Substitutions in a minibinder for a bacterial heavy metal-binding domain-containing protein

Target sequence: MVEPEVVKAPATTRPPIIDHPAPEWGDLWRESVQGWVREADGTKVWRPIVTTTTSVPNWEIDTNLGMVTGESACALSADRLGTLLESRAGAESLRFELASDRQIAQEAMVREAVARGAHAVIGVNLDYTPLGDCLIVTATGTAVTLRTA

Starting binder sequence: GITKENVILAIILALDAYDEAIESGDDDIDEITPSITDDDGDKKEIRFNLKIDSEDEFYKLLHDVLKDFEKQQ

Here is the predicted structure of the unmutated complex.
């Protein structure tokens, strides 16, 4: 096997514009690195960037694809809340459950964004809405495409 | 006045802020002050004093806030 000659790219070369479909969503939200990621087989894939800010460092916003949302419902009455808060174990269980609901809401929001062809979701906000015996966790954001700065 | 939903929301926001403080490793957080809007449209702040090493006291404070509100009903 002959190794090809390495050609060093110019220092000012910008990354390619991303236009390929997002990878299977189930794996994406678990990555610690967002944006371009190199897989074990050498393949480069894009992981959607999720941020509370309205800008994305190193990238320019290209197309606004509109608002996206995701939701999760948690069974949480005042009685259940009071019971959970009576002990450390109950309170920790509640914190863990809320984190899971936040993750579910965000995952649903990002899946909507990916279906529209987004590279990122910006301006992400989480809201909680008590509603009867439930707590509704809602993620909202703006789906956008990106181009190199 | 403050509603039951307002108190539940304030407690949830306090728990969320506590998680944020733990994840960031911020040892300087002495207080969590969620903001709510009561049924008259007035913004209120509910203060939860805590020390980073006082997790049990934080949970007791949240529990007491809920129970004190229920007594006033």
């Amino acid at each position: 096997m002959v190794e090809p000659e390495v050609v060093k790219a110019p220092a000012t070369t910008r990354p390619p514009i991303i236009d390929h479909p997002a990878p299977e969503w189930g794996d994406l939200w678990r990555e610690s690195v967002q944006g371009w990621v190199r897989e074990a087989d050498g393949t480069k894939v894009w992981r959607p960037i999720v941020t509370t800010t309205t800008s994305v460092p190193n990238w320019e916003i290209d197309t606004n694809l509109g608002m996206v949302t995701g939701e999760s419902a948690c069974a949480l009455s005042a009685d259940r809340l009071g019971t959970l808060l009576e002990s450390r174990a109950g309170a920790e269980s509640l914190r863990f459950e809320l984190a899971s609901d936040r993750q579910i809401a965000q995952e649903a929001m990002v899946r909507e964004a990916v279906a529209r062809g987004a590279h990122a979701v910006i301006g992400v906000n989480l809201d909680y809405t008590p509603l009867g015996d439930c707590l509704i966790v809602t993620a909202t954001g703006t789906a956008v495409t990106l181009r190199t700065a | 006045g403050i509603t039951k939903e307002n108190v539940i929301l304030a407690i949830i926001l306090a728990l969320d802020a506590y998680d944020e403080a733990i994840e960031s490793g911020d040892d300087d957080i002495d207080e969590i002050t969620p903001s709510i809007t009561d049924d008259d449209g007035d913004k209120k702040e509910i203060r939860f004093n805590l020390k980073i090493d006082s997790e049990d006291e934080f949970y007791k404070l949240l529990h007491d806030v809920l129970k004190d509100f229920e007594k006033q009903q």

All structures and binding changes here were computed by a predictive model, and none was measured.

1. The first variant changed the binder's I to Y at position 8 and L to A at position 66. I8, in the first helix, lay against the target's A78, L81 and P130, and L66, in the second, also touched L81. With these substitutions, the complex was predicted to be far weaker than the starting design, which remained the baseline. No reliable pose emerged. Tyrosine may have crowded this nonpolar patch, or alanine left it underfilled.

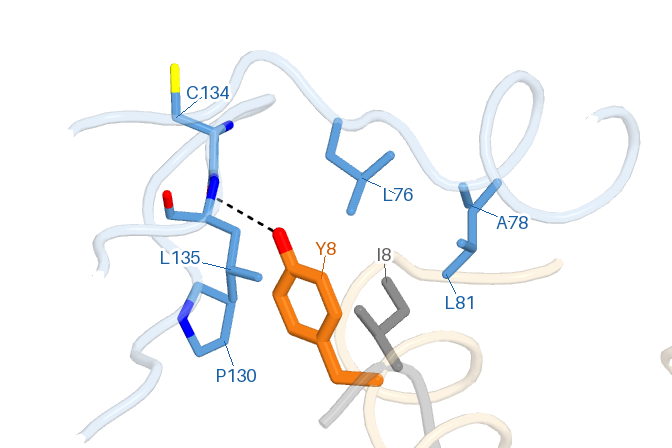
I to Y at position 8 near the target's A78, L81 and P130, with the old side chain gray, the new one orange and target residues blue. Throughout, dashed lines are the polar contacts of just the one model drawn; the description keeps to bonds found in a majority of the models.

2. Next came Y to Q at position 59 and L to M at position 66, the L81 contact. Y59 rested on the target's R88, A91 and R95 and hydrogen-bonded to R95. Think of this pair as a large predicted downgrade. The model could not place the binder confidently. Glutamine can hydrogen-bond, but probably could not replace the ring's broad packing surface.

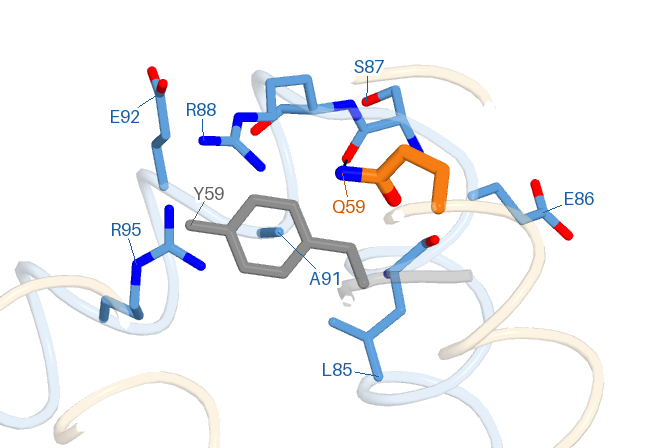
Y to Q at position 59, with the target's R88, A91 and R95.

3. This variant had I to R at position 8, beside the target's A78, L81 and P130, and H to S at position 63, where histidine touched G82, L85 and E86. Versus the baseline, it was predicted to be much the weaker binder. R8 hydrogen-bonded to the backbone of the target's L76 and G132 and touched S77 and L81, while S63 kept only L85. The new hydrogen bonds apparently did not repay the lost packing.

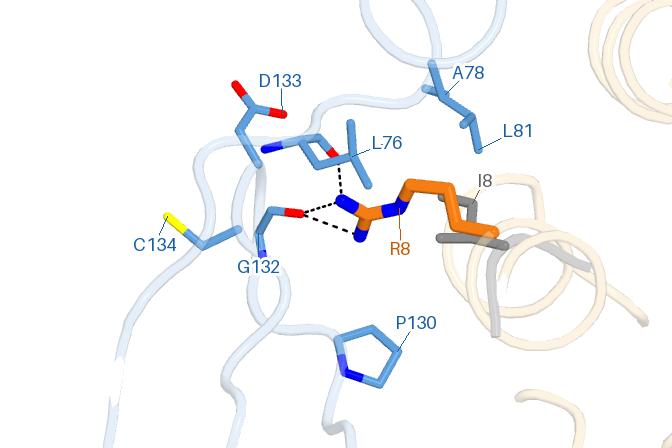
I to R at position 8, with the target's L76, L81 and G132.

4. The substitutions were L to M at position 9 and L to V at position 66. L9 sat on the target's Y128 and P130, and L66 on L81. Due to these changes, the modelled interaction was severely undermined, leaving no trustworthy pose. Both residues stayed hydrophobic, which suggests that shape also mattered at one or both sites.

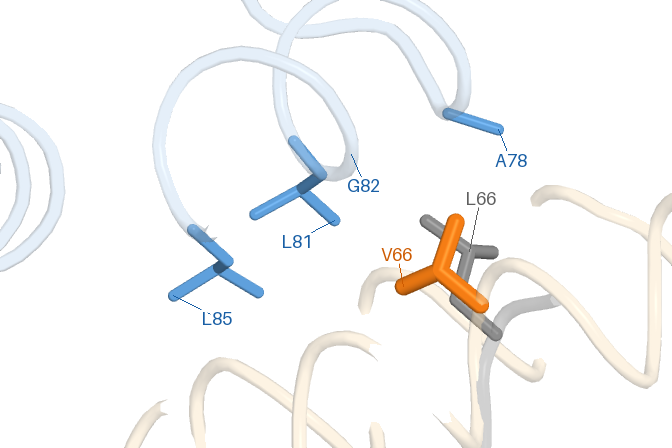
L to V at position 66, with the target's A78, L81, G82 and L85.

5. Here L to Q at position 9 accompanied L to K at position 62. The first leucine covered the target's Y128 and P130, the second L85. Judged against the baseline, the pair conferred greatly diminished predicted binding. The binder's placement was uncertain, but polar groups on these nonpolar surfaces would likely shed water without gaining a partner.

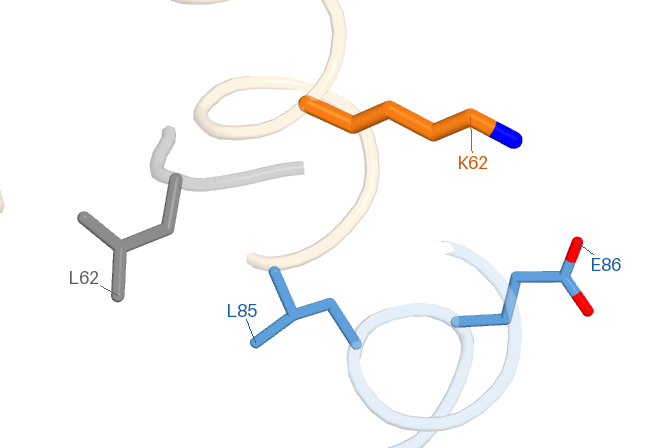
L to K at position 62, overlaid on the earlier pose, with the target's L85 and E86.

6. K to L at position 4 was combined with H to D at position 63. K4 touched the target's A78, and H63 lay along G82, L85 and E86. For this variant, the computed strength of binding shrank sharply, and no dependable pose was found. Aspartate may have been repelled by the target's E86, although position 4 could also have contributed.

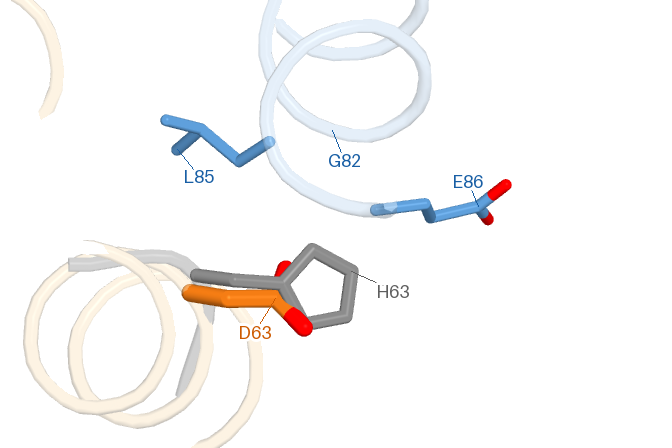
H to D at position 63, with the target's G82, L85 and E86.

7. Two charges were reversed, by E to K at positions 5 and 55. E5 touched the target's P130, while E55 formed salt bridges with R88 and R95 and sat near the like-charged E92. When the lysines were introduced, the predicted complex was far weaker, with no settled arrangement. K55 would have faced two arginines, plausibly turning attraction into repulsion.

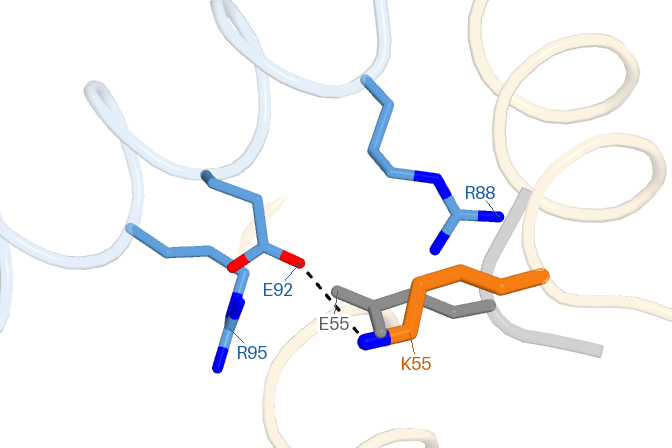
E to K at position 55, with the target's R88, E92 and R95.

8. This variant carried L to K at position 13, which touched the target's Y128, and E to D at position 55, which bridged R88 and R95. Think of it as a plain downgrade to predicted binding. K13 made no consistent target contact, and D55 kept the R88 bridge but lost R95 and stayed near E92. The binder's Y59 gained a contact with E92. Lost packing on Y128 or aspartate's shorter reach could explain the decline.

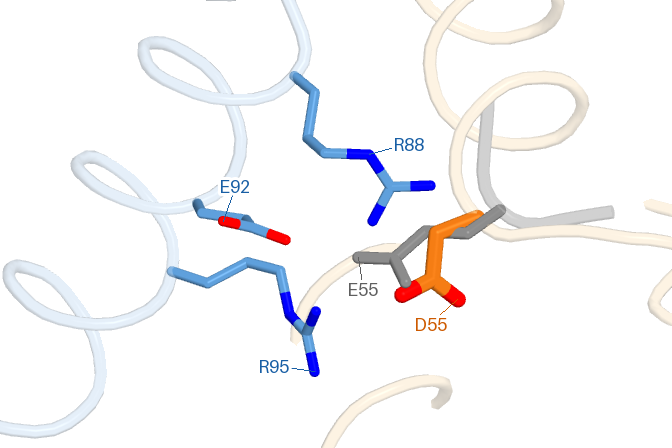
E to D at position 55, with the target's R88, E92 and R95.

9. L to Y at position 15 was paired with L to M at position 66. L15 nestled against the target's L94 and R95, and L66 against L81. Versus the baseline, this was computed to be a far weaker binder, without a credible pose. Tyrosine may have been too bulky against the target's helix, but M66 also appeared in variant 2 and could have been responsible.

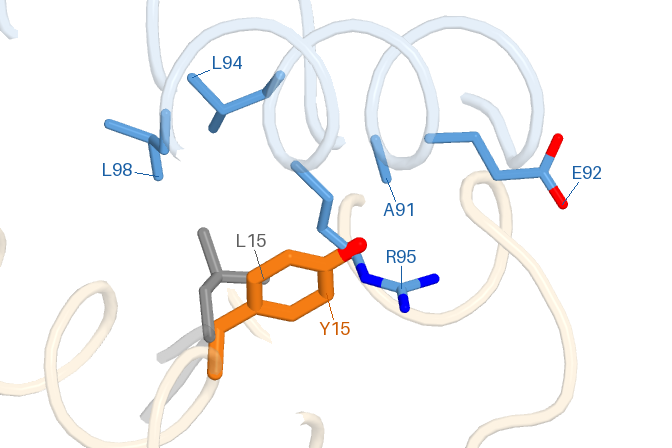
L to Y at position 15, overlaid on the earlier pose, with the target's L94, R95 and L98.

10. The next substitutions were E to Q at position 5 and D to E at position 16. E5 touched the target's P130, while D16 formed a salt bridge with R102 and both packed against and hydrogen-bonded to Y128. Due to this pair, the predicted interaction was reinforced, and the variant became the baseline. Q5 still touched P130, and E16 kept both Y128 interactions but lacked the R102 bridge. These contacts did not explain the gain, and neither substitution could be credited alone.

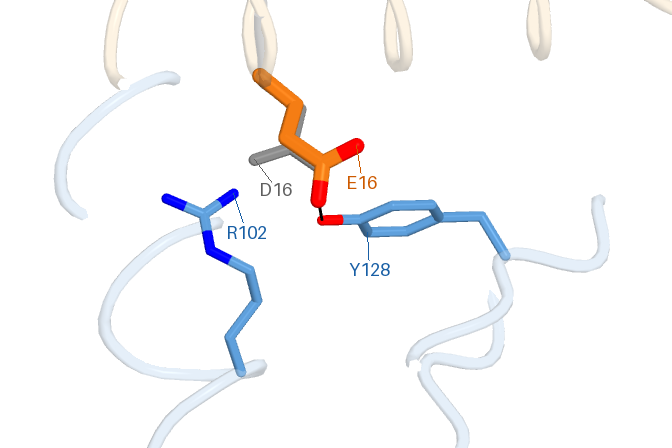
D to E at position 16, with the target's R102 and Y128.

11. On that baseline, D to E at position 56 joined L to F at position 66. D56 paired with the target's R88, and L66 touched L81. Judged against the baseline, they conferred much poorer predicted binding. E56 only grazed R88, while F66 spread across A78, L81 and G82. The binder's E55 lost its packing on R88 and H63 lost G82, though I11 gained L85 and Y59 gained E92. The larger ring may have shifted the second helix, or the lost salt bridge may have dominated.

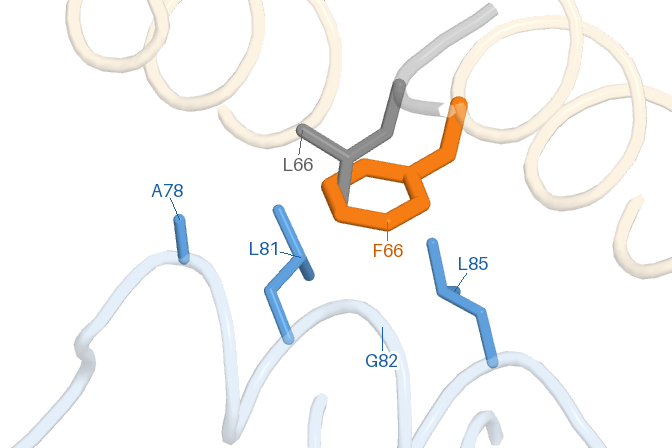
L to F at position 66, with the target's A78, L81 and G82.

12. This variant made E to Y at position 55 and Y to K at position 59, where both original residues engaged the target's R88 and R95. The expected strength of binding shrank drastically, and the model found no convincing pose. Removing an acid and adding a base probably made this surface a poor match for the arginines.

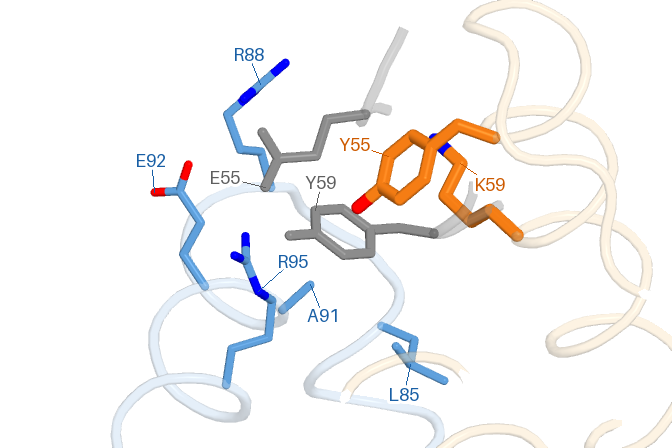
E to Y at position 55 and Y to K at position 59, overlaid on the earlier pose, with the target's R88 and R95.

13. I to L at position 12 came with Y to F at position 59. I12 sat among the target's L76, L98, Y128 and L135, and Y59 hydrogen-bonded to R95. When both were introduced, the modelled complex was far weaker and its geometry unreliable. Leucine's different branching may have fitted the hydrophobic cluster poorly, and phenylalanine lacks the hydroxyl for that hydrogen bond.

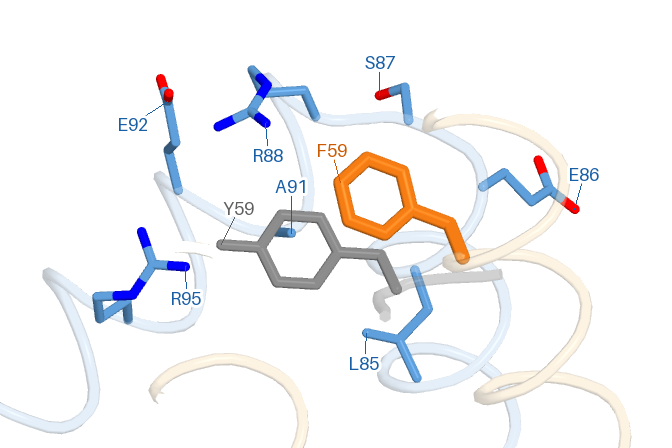
Y to F at position 59, with the target's R88, A91 and R95.

14. The substitutions were L to H at position 9, on the target's Y128 and P130, and D to E at position 19, which in this baseline bridged R95 and R102. Think of them as a clear predicted downgrade. H9 kept both contacts and added a hydrogen bond to the Y128 backbone, but E19 bridged only R102, and the binder's L13 lost Y128. Those losses perhaps outweighed the new bond.

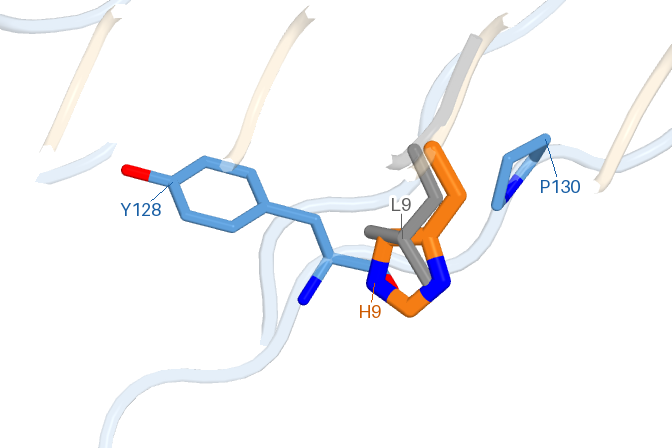
L to H at position 9, with the target's Y128 and P130.

15. D to T at position 56 was tested with L to D at position 62. D56 paired with the target's R88, and L62 lay on L85. Versus the baseline, this variant was expected to bind far more weakly, and it could not be positioned with confidence. Threonine cannot form a salt bridge, and aspartate likely suited the nonpolar L85 poorly.

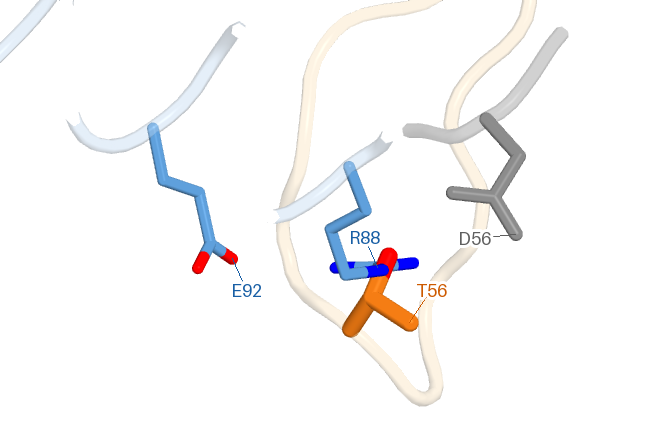
D to T at position 56, overlaid on the earlier pose, with the target's R88 and E92.

16. Here I to T at position 11 accompanied Y to I at position 59. I11 touched the target's L81, and Y59 spanned R88, A91 and R95. Due to these substitutions, the computed interaction was badly undermined. T11 still reached L81, but I59 touched L85 and A91 and neither arginine. Losing the arginine contacts was a likely cause, perhaps compounded by threonine's polarity.

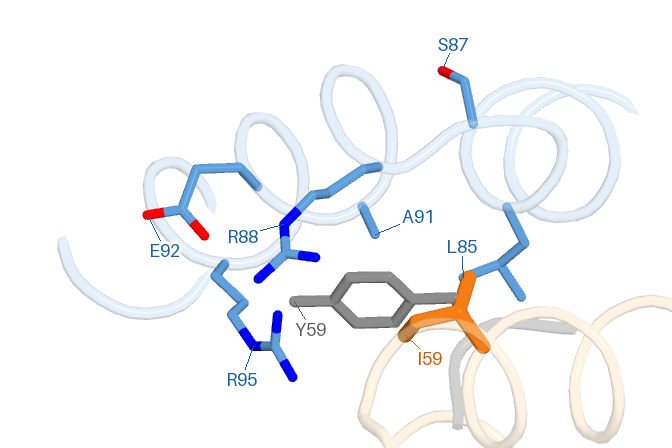
Y to I at position 59, with the target's L85, R88, A91 and R95.

17. This variant had Y to W at position 59, beside the target's R88, A91 and R95, and L to D at position 62, on L85. Judged against the baseline, it conferred sharply diminished predicted binding, with no clear pose. Since D62 also appeared in variant 15, the result said little about tryptophan itself.

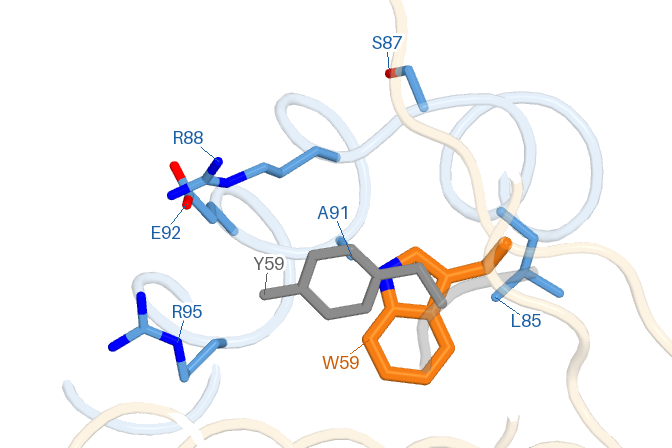
Y to W at position 59, with the target's R88, A91 and R95.

18. I to V at position 8 was combined with H to R at position 63. In this baseline, I8 touched the target's A78 and L81, and H63 touched G82 and L85. For this variant, the predicted strength of binding grew, and it became the baseline. V8 added L76 and L135, while R63 packed on L85 and E86 and hydrogen-bonded to the L85 backbone. The binder's Q5 gained the L76 backbone, G132 and D133, though Y59 lost its packing on R95. Valine may have let the first helix settle closer, and arginine suited the acidic E86, but their effects were not separated.

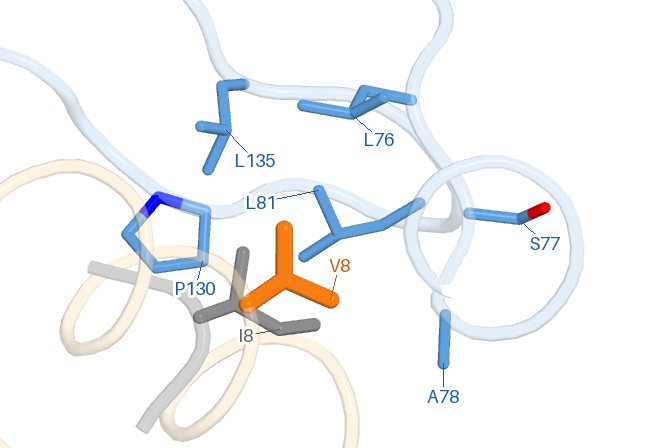
I to V at position 8, with the target's L76, A78, L81 and L135.

Variant 18 was the best design overall, carrying Q5, V8, E16 and R63. It had a confidently modelled interface and was predicted to bind better than the starting design.

Final binder sequence: GITKQNVVLAIILALEAYDEAIESGDDDIDEITPSITDDDGDKKEIRFNLKIDSEDEFYKLLRDVLKDFEKQQ

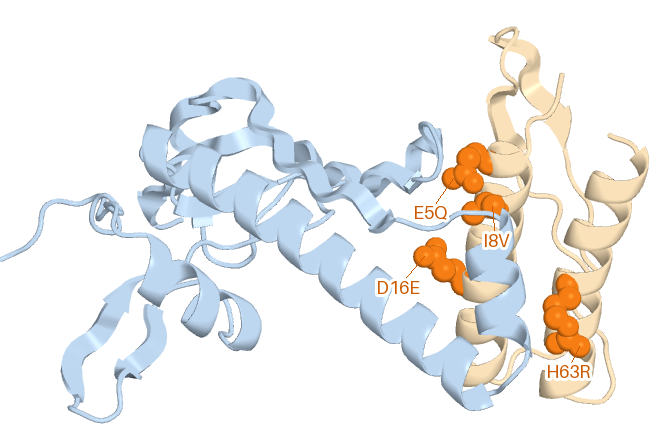
The final complex, with the target pale blue, the binder pale orange and the side chains that differ from the start as orange spheres.

The predictions favored a closely fitted aliphatic core, though paired substitutions left each position's share uncertain. In the binder's first helix, that meant a small V8 and I12 against the target's L76 and L135, L9 on Y128 and P130, and I11 on L81. In the second, it meant L62 on L85 and L66 on L81. Every variant that put an aromatic, polar or charged residue at these positions fared worse, as did every replacement of L66.

Around that core, the predictions favored acids facing the target's arginines: in the final model, E16 with R102, D19 and E55 with R95, and D56 with R88. They also favored Y59 for packing on R88 and hydrogen-bonding to R95, neutral Q5 for reaching the target's backbone, and a long, basic R63 beside E86. The changes to avoid, by these predictions, were replacing Y59, placing lysine opposite the arginines, putting short polar or acidic residues at position 63, and altering the length of the acids at positions 19, 55 and 56.